# Substitutions in a minibinder against D-alanine--poly(phosphoribitol) ligase subunit 2

The surface that the binder covered on D-alanine--poly(phosphoribitol) ligase subunit 2 was mostly helical, with exposed aliphatic side chains lying among hydroxyl groups and charged residues. A minibinder of 93 residues met it chiefly through its third and fourth helices.

Target sequence: MEGIEKTVHAYILDEFLPGEDPAELTDQTPLITGGILDSITTLKLVTFLEDHYNITVEAHEAGVDHLDSIRQIADLVAEKTRAA

Starting binder sequence: SPAATREELAELALRTYEAEDDPREELRLVALFFQRAGERHPRYAEQGEVWGKRFEAAEGEEAQRRSAALFRHLVEQDEELGDFYYDLVDEAR

A model of the two together, with the target as the first chain:
């Protein structure tokens, strides 16, 4: 869980928030509803998660219900890796 | 080589639209469409690589259908992409 959050935090900062203060991105910062991700960049994030963690994210999981914070993303990844 | 013309993008969009019964070919064409679209449209600049990775990773028909479904979902949920894609399909018909 902590390792997943750190990995995802670094990815989001580097890919979607270049030059931003890392401390402004928390594990509860709204990503999609906060305008950091749109549907196109959310797909980029999903593809990273699937590749990095060797998991499958279903289409209905690729939105606000599962991906609107780093905490939610980490929870989804942890669930997917346990079910493997 | 020069950036794709709108006519070239429209042809790719139509081919992608017509490939719905062949998920492997659909996914290949999705990757190519985004690669060419990204040459002129910054919003899609990285989507060719994203979908190329999905195409290469999708082993077997089930995985291919899942990724093709993800593309169709994206086109239906993202108004800007949906308008762009379906306008191109209509232009090529």
């Amino acid at each position: 869980m902590e390792g997943i959050e750190k990995t995802v935090h670094a990815y989001i900062l580097d890919e979607f928030l270049p030059g931003e203060d890392p401390a402004e991105l928390t594990d509860q910062t709204p990503l999609i509803t906060g305008g950091i991700l749109d549907s196109i960049t959310t797909l980029k994030l999903v593809t990273f998660l699937e590749d990095h963690y060797n998991i499958t994210v279903e289409a209905h999981e690729a939105g606000v219900d599962h991906l609107d914070s780093i905490r939610q993303i980490a929870d989804l990844v942890a669930e997917k890796t346990r079910a493997a | 080589s020069p950036a794709a013309t709108r006519e070239e993008l429209a042809e790719l969009a139509l081919r992608t639209y017509e490939a719905e019964d062949d998920p492997r070919e659909e996914l290949r064409l999705v990757a190519l469409f985004f690669q060419r679209a990204g040459e002129r449209h910054p919003r899609y600049a990285e989507q060719g690589e994203v979908w190329g990775k999905r195409f290469e990773a999708a082993e077997g028909e089930e995985a291919q259908r899942r990724s093709a479904a993800l593309f169709r979902h994206l086109v239906e949920q993202d108004e800007e992409l949906g308008d762009f894609y379906y306008d191109l399909v209509d232009e090529a018909r």

All structures and effects on binding described here were computed rather than measured, and may be mistaken. A script chose the substitutions, applying them each time to the best design so far.

## L74I

L74I left computed binding about where it was. In helix 4, the binder's Leu74 had rested against target Ser39 and Ile40, whereas isoleucine met Leu43. Binder Glu46 and Lys53 also gained packing against target Lys44 and Thr47, respectively. One set of contacts seemed to have been traded for another of similar worth, and the starting design was kept.

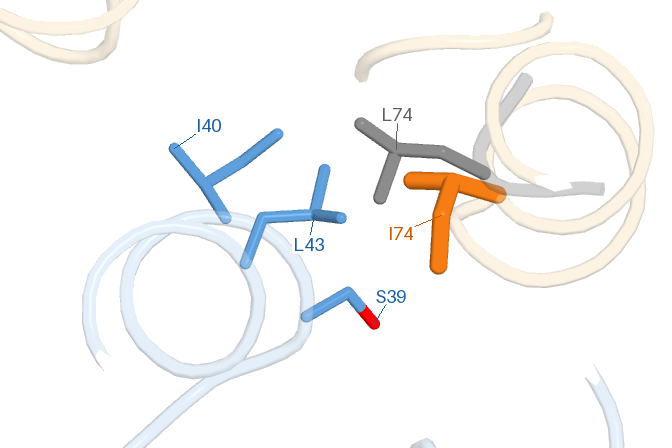
L74I, with the old side chain in gray, the new one in orange, and target Ser39, Ile40 and Leu43 in blue. Each close-up shows one of several predicted models, with close polar atoms joined by dashes; the discussion ignores those that don't recur across predictions.

## R66M

The R66M design scored far below the start. Arg66, in binder helix 4, had lain against Thr56 in a target loop. Methionine offers a long side chain without the charge, but this variant could not be placed reliably on the target, so contacts could not explain the loss. Arginine stayed.

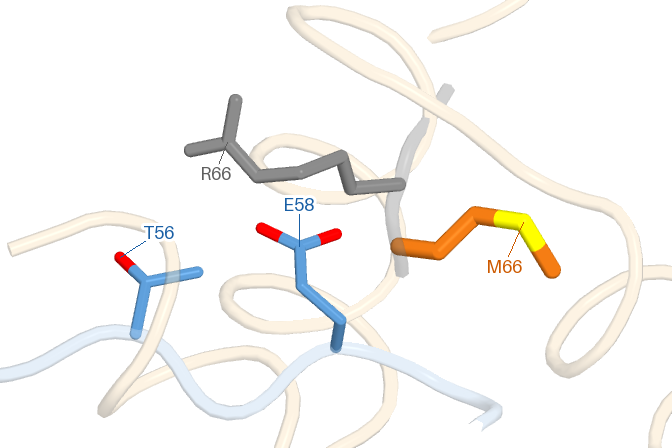
R66M laid onto the earlier design's pose, near target Thr56 and Glu58.

## Q35E/Q47H

With Q35E/Q47H, the modelled interface improved greatly. Position 35, in binder helix 2, made no lasting target contact as either residue. In helix 3, Gln47 had touched target Ile40 and hydrogen-bonded to its backbone; His47 instead bonded to Ser39 and lay against both Ser39 and Ile40.

The binder also shifted. Its His73 gained packing and a backbone hydrogen bond at target Ala62, and its Glu46 reached Ile40. Binder Arg43 and Tyr44 left Ile40, and Arg43 lost its salt bridge to target Asp38. A compact ring that can hydrogen-bond plausibly suited a hydroxyl next to a hydrophobic side chain, although neither substitution was tested alone. This became the best design so far.

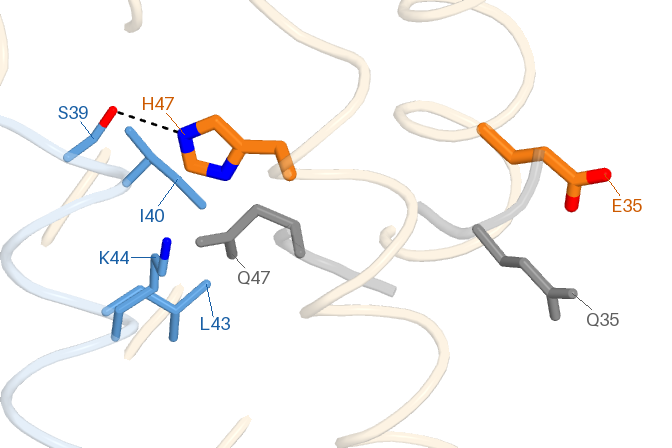
Q35E/Q47H, shown with target Ser39, Ile40, Leu43 and Lys44.

## V50Y/W51V

Computed binding went down sharply with V50Y/W51V. In binder helix 3, Val50 had contacted target Ile40, Leu43 and Lys44, and Trp51 had covered Leu43. Tyrosine kept Leu43 and Lys44 but lost Ile40, while the small valine at 51 had no steady partner. Poorer coverage of the hydrophobic patch may have outweighed a restored salt bridge between binder Arg43 and target Asp38. The pair was dropped.

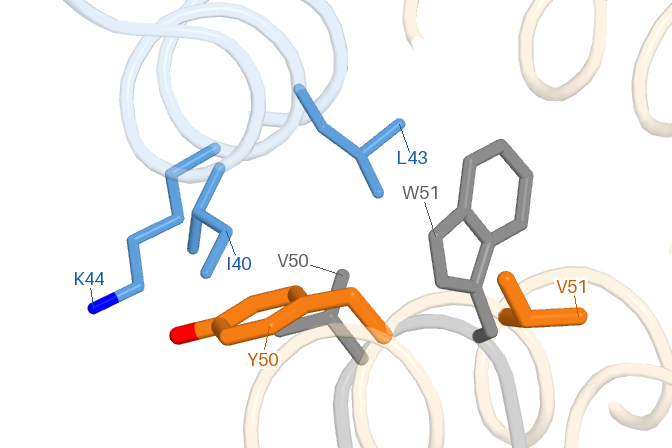
V50Y/W51V beside target Ile40, Leu43 and Lys44.

## R54N/A69I

R54N/A69I gave a much poorer predicted binder and was set aside. Arg54, in binder helix 3, had hydrogen-bonded to target Thr47 and formed a salt bridge with Glu50, while Ala69 in helix 4 only grazed target Ala59. A short, neutral asparagine would be unlikely to replace those interactions, but no dependable pose emerged, and either substitution could have been responsible.

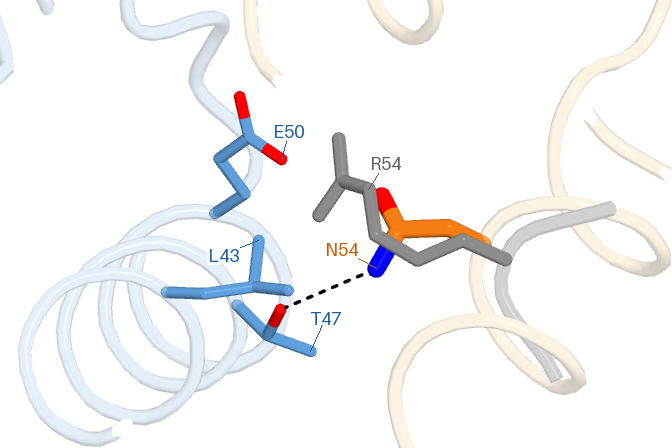
R54N near target Leu43, Thr47 and Glu50.

## V50E/R54F

The V50E/R54F design scored about level with the best design so far, which was retained. Phenylalanine at 54 gave up arginine's bonds to target Thr47 and Glu50 and leaned on Leu43. The binder's new Glu50 lost target Ile40, kept Leu43 and Lys44, and took over hydrogen bonding to Thr47.

Meanwhile, binder Arg66 paired with target Glu50 and bonded to the Val57 backbone, and binder Leu70 reached target Ala59. The polar groups that Arg54 had served thus found new partners, which may explain the even result.

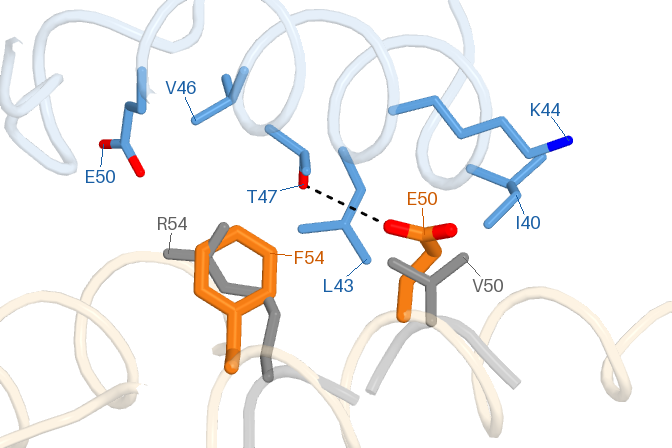
V50E/R54F with target Ile40, Leu43, Lys44, Val46, Thr47 and Glu50.

## H47W/R54Y

The modelled interface deteriorated badly with H47W/R54Y. Binder Trp47 still lay against target Ser39 and Ile40 but lacked histidine's hydrogen bond to Ser39. Binder Tyr54 exchanged the bonds to target Thr47 and Glu50 for contact with Leu43, and Arg66 again engaged target Glu50 and Val57. Because tyrosine behaved much as phenylalanine had, the change at 47 was the likelier cause, though it was not isolated. Neither was kept.

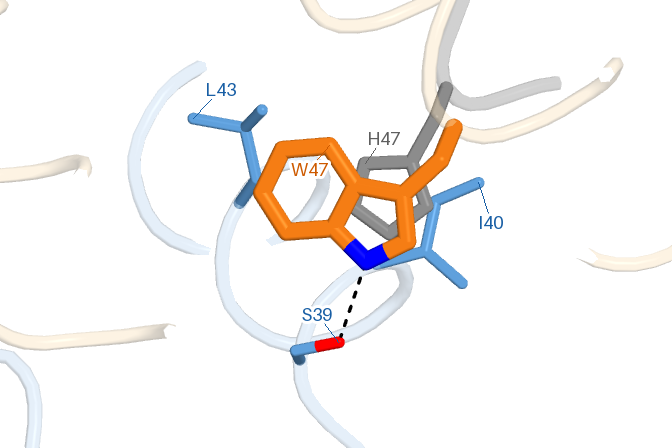
H47W beside target Ser39, Ile40 and Leu43.

## L74F

The L74F design was predicted to bind more weakly. In the best design so far, binder Leu74 sat against target Thr42 and Leu43. Phenylalanine kept both and extended to Ser39, but binder His47 and Asp78 lost their hydrogen bonds to that serine, and Leu70 moved from target Leu43 to Ala59. The larger ring apparently gained contact at the expense of its neighbours' polar interactions, and leucine remained.

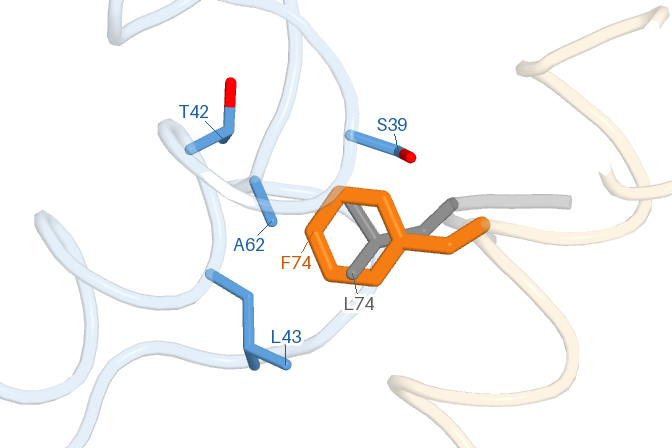
L74F among target Ser39, Thr42, Leu43 and Ala62.

## H73Y/L74F

H73Y/L74F also scored below the best design so far and was discarded. His73, in binder helix 4, had touched target Ala59, His60 and Ala62, hydrogen-bonding to the backbones of both alanines. Tyrosine spread as far as Gly63 but made neither bond. Binder Phe74 again added target Ser39, and Arg43 returned to target Asp38 and Ile40. Broader contact did not rescue L74F, although tyrosine's own effect remained uncertain.

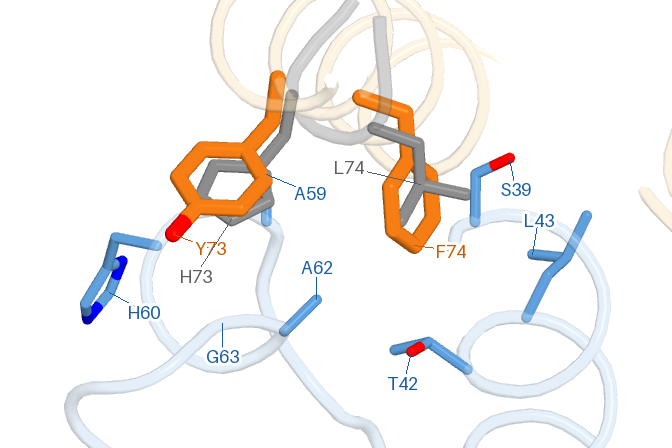
H73Y/L74F with target Ser39, Thr42, Leu43, Ala59, His60, Ala62 and Gly63.

## A69I/L74H

With A69I/L74H, computed binding fell steeply. Binder Ile69, like alanine, merely brushed target Ala59. His74 abandoned leucine's contacts with target Thr42 and Leu43 and hydrogen-bonded to Ser39. Binder His47 lost its own bond to Ser39, and His73 let go of target Ala62. A polar ring at 74 may have competed for the serine while leaving hydrophobic surface uncovered, though a cost from Ile69 could not be excluded. Both were dropped.

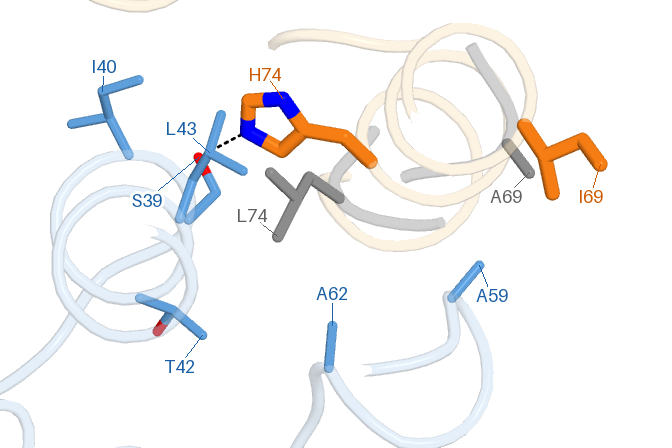
A69I/L74H with target Ser39, Ile40, Thr42, Leu43, Ala59 and Ala62.

## L81K

L81K made a far poorer predicted binder and was not adopted. Both leucine and lysine at this helix 5 position had only glancing contact with target Ser39. Nevertheless, binder His47 lost its hydrogen bond to Ser39, and Glu46 lost contact with target Ile40. The effect seemed indirect, perhaps because a charged side chain unsettled the binder's packing around the serine.

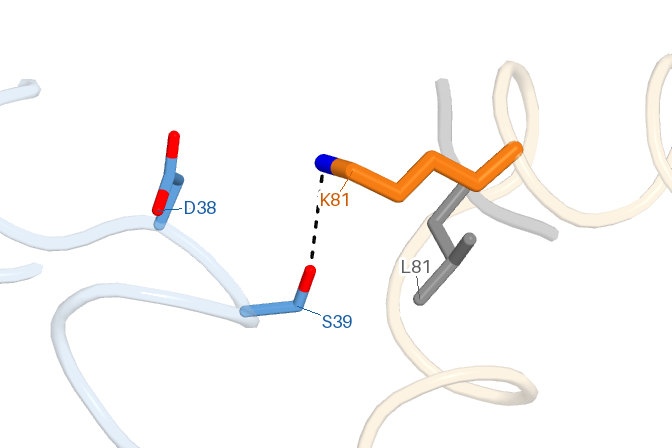
L81K near target Asp38 and Ser39.

## E46N

The modelled interface deteriorated with E46N. Glu46, in binder helix 3, had touched target Ile40 and formed a salt bridge with Lys44. Asparagine preserved the Ile40 contact but, being neutral, could not form the bridge. With no other contact changes, the charge pair was the probable difference, and glutamate was retained.

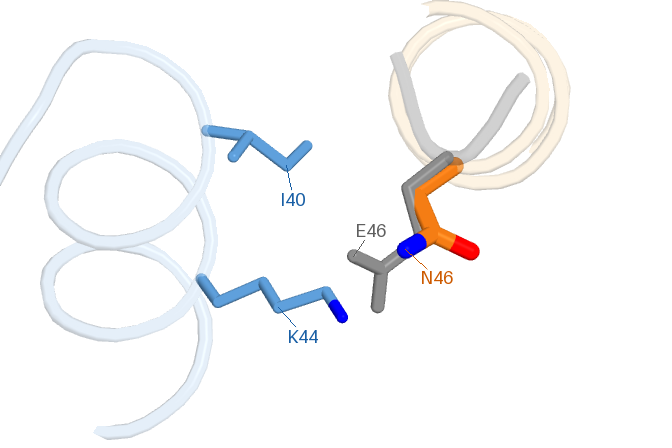
E46N beside target Ile40 and Lys44.

## R54F

R54F alone made no appreciable difference to computed binding and was not carried forward. Binder Phe54 again replaced the bonds to target Thr47 and Glu50 with packing against Leu43. Binder Arg66 picked up target Glu50 and the Val57 backbone, and Leu70 met target Ala59. The apparent compensation therefore did not require V50E.

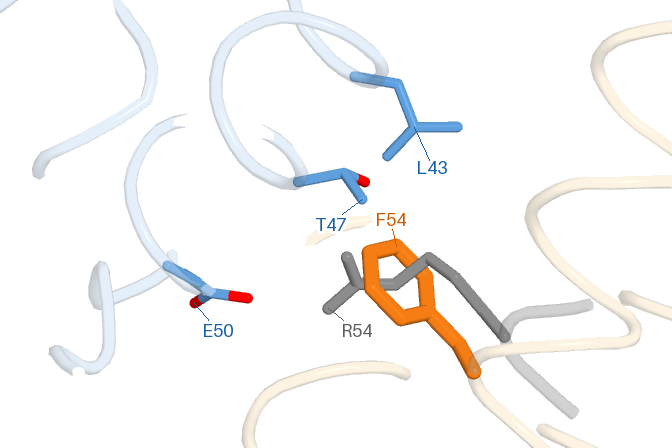
R54F with target Leu43, Thr47 and Glu50.

## L74P

The L74P design was predicted to bind much more weakly and was rejected. Proline lost leucine's hold on target Thr42 and Leu43 and scarcely reached Ser39. Binder His47 lost its bond to Ser39 and His73 parted from target Ala62, although Arg54 gained contact with target Leu43. Proline lacks the backbone hydrogen used in helical bonding, so it may have distorted helix 4 as well as removing hydrophobic contact.

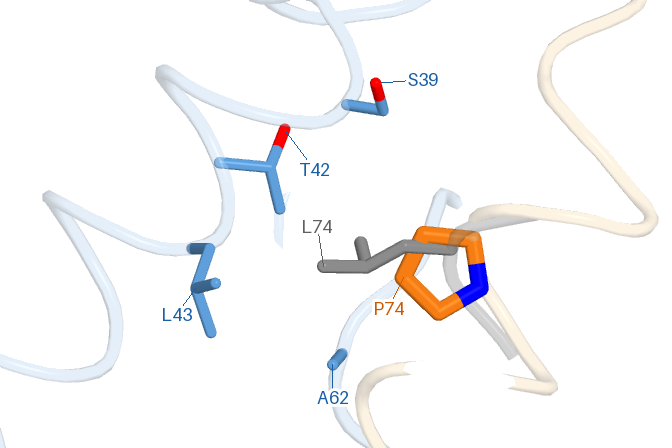
L74P among target Ser39, Thr42, Leu43 and Ala62.

## Q77N

Computed binding went up with Q77N. Gln77, in binder helix 4, had skimmed target Ala62, Gly63 and Val64; asparagine, shorter by a methylene group, made no persistent target contact. Elsewhere, binder Leu81 settled against target Ser39, while Leu70 left target Leu43. Shortening a marginal side chain may have let the binder seat better around the serine, though the contacts gave no firm explanation. Q77N joined Q35E/Q47H in the best design so far.

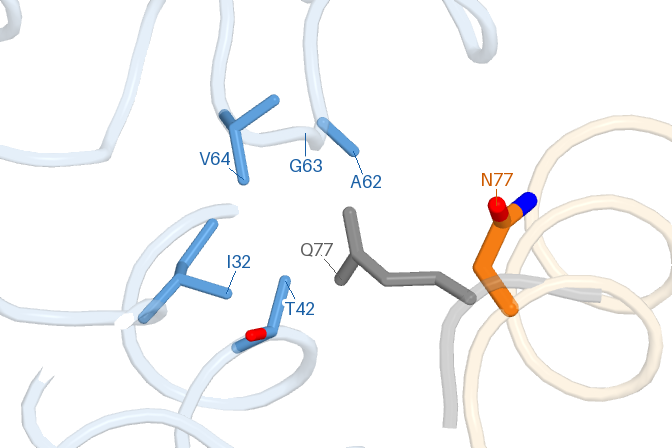
Q77N with target Ile32, Thr42, Ala62, Gly63 and Val64.

## L81H

The L81H design scored far below the best design so far. Binder Leu81 had now been resting against target Ser39, but the histidine variant yielded no trustworthy pose from which to read new contacts. Together with L81K, this suggested that the helix 5 position tolerated polar side chains poorly. Leucine stayed.

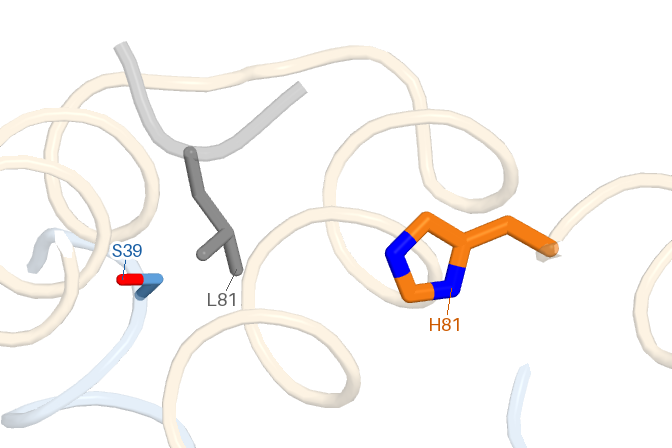
L81H laid onto the earlier design's pose, beside target Ser39.

## A31R/V50L

A31R/V50L produced a much poorer predicted binder and was not kept. Position 31, in binder helix 2, had no steady target contact before or after. Binder Val50 had touched target Leu43, and leucine added Lys44. These contacts did not account for the decline; crowding at 50 or a disturbance of the binder's fold by Arg31 were both possible.

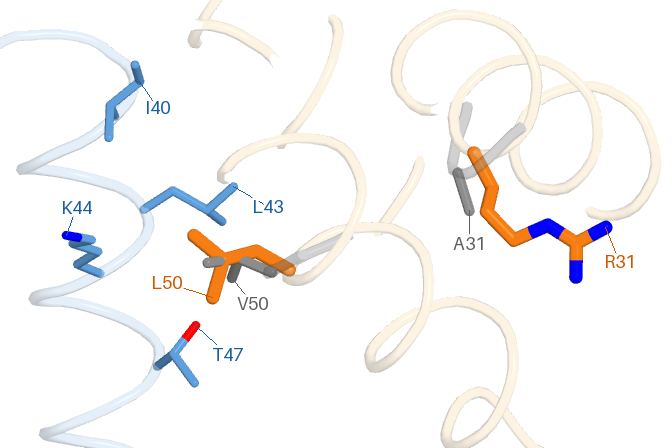
A31R/V50L with target Ile40, Leu43, Lys44 and Thr47.

## The resulting design

The best design overall carried Q35E/Q47H/Q77N. It was a far better predicted binder than the start, and its interface was modelled with confidence.

Final binder sequence: SPAATREELAELALRTYEAEDDPREELRLVALFFERAGERHPRYAEHGEVWGKRFEAAEGEEAQRRSAALFRHLVENDEELGDFYYDLVDEAR

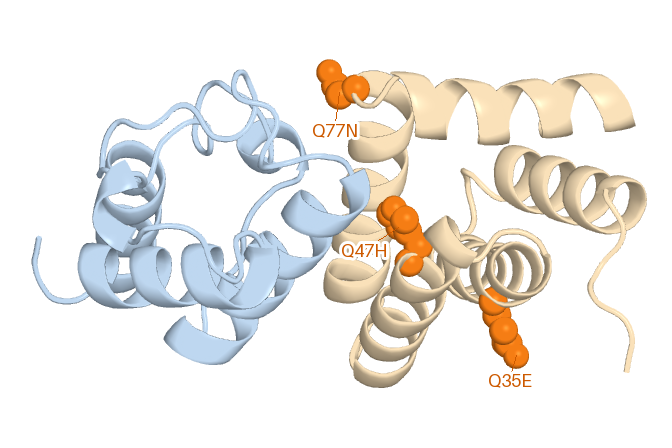
The whole final complex, with the target in pale blue, the binder in pale orange and the Q35E/Q47H/Q77N side chains as orange spheres.

## What the predictions favored

The predictions favored a close fit around target Ser39, with binder His47 and Asp78 supplying hydrogen bonds and Leu81 a nonpolar neighbour. Every design that lost the His47 bond scored lower, although other things changed in each. Target Leu43 was covered by the hydrophobic binder residues Val50, Trp51 and Leu74. Position 74 appeared to suit a medium-sized aliphatic side chain: isoleucine matched leucine in the starting design, whereas later designs with phenylalanine, histidine or proline fell behind.

Around this centre, the models favored an acidic residue at binder position 46 opposite target Lys44, histidine at 73 against the backbone of target Ala59 and Ala62, arginine at 66 near target Thr56, and the shorter amide at 77. Binder position 54 accepted either arginine, bonding to target Thr47 and Glu50, or phenylalanine against Leu43.

The changes to avoid, by these predictions, were removing the charge at binder position 46 or 66, placing polar residues at 81, and adding bulk that displaced hydrogen bonds to target Ser39. Large hydrophobic residues at binder position 50 and a small one at 51 were also suspect, although they were tried only in paired substitutions.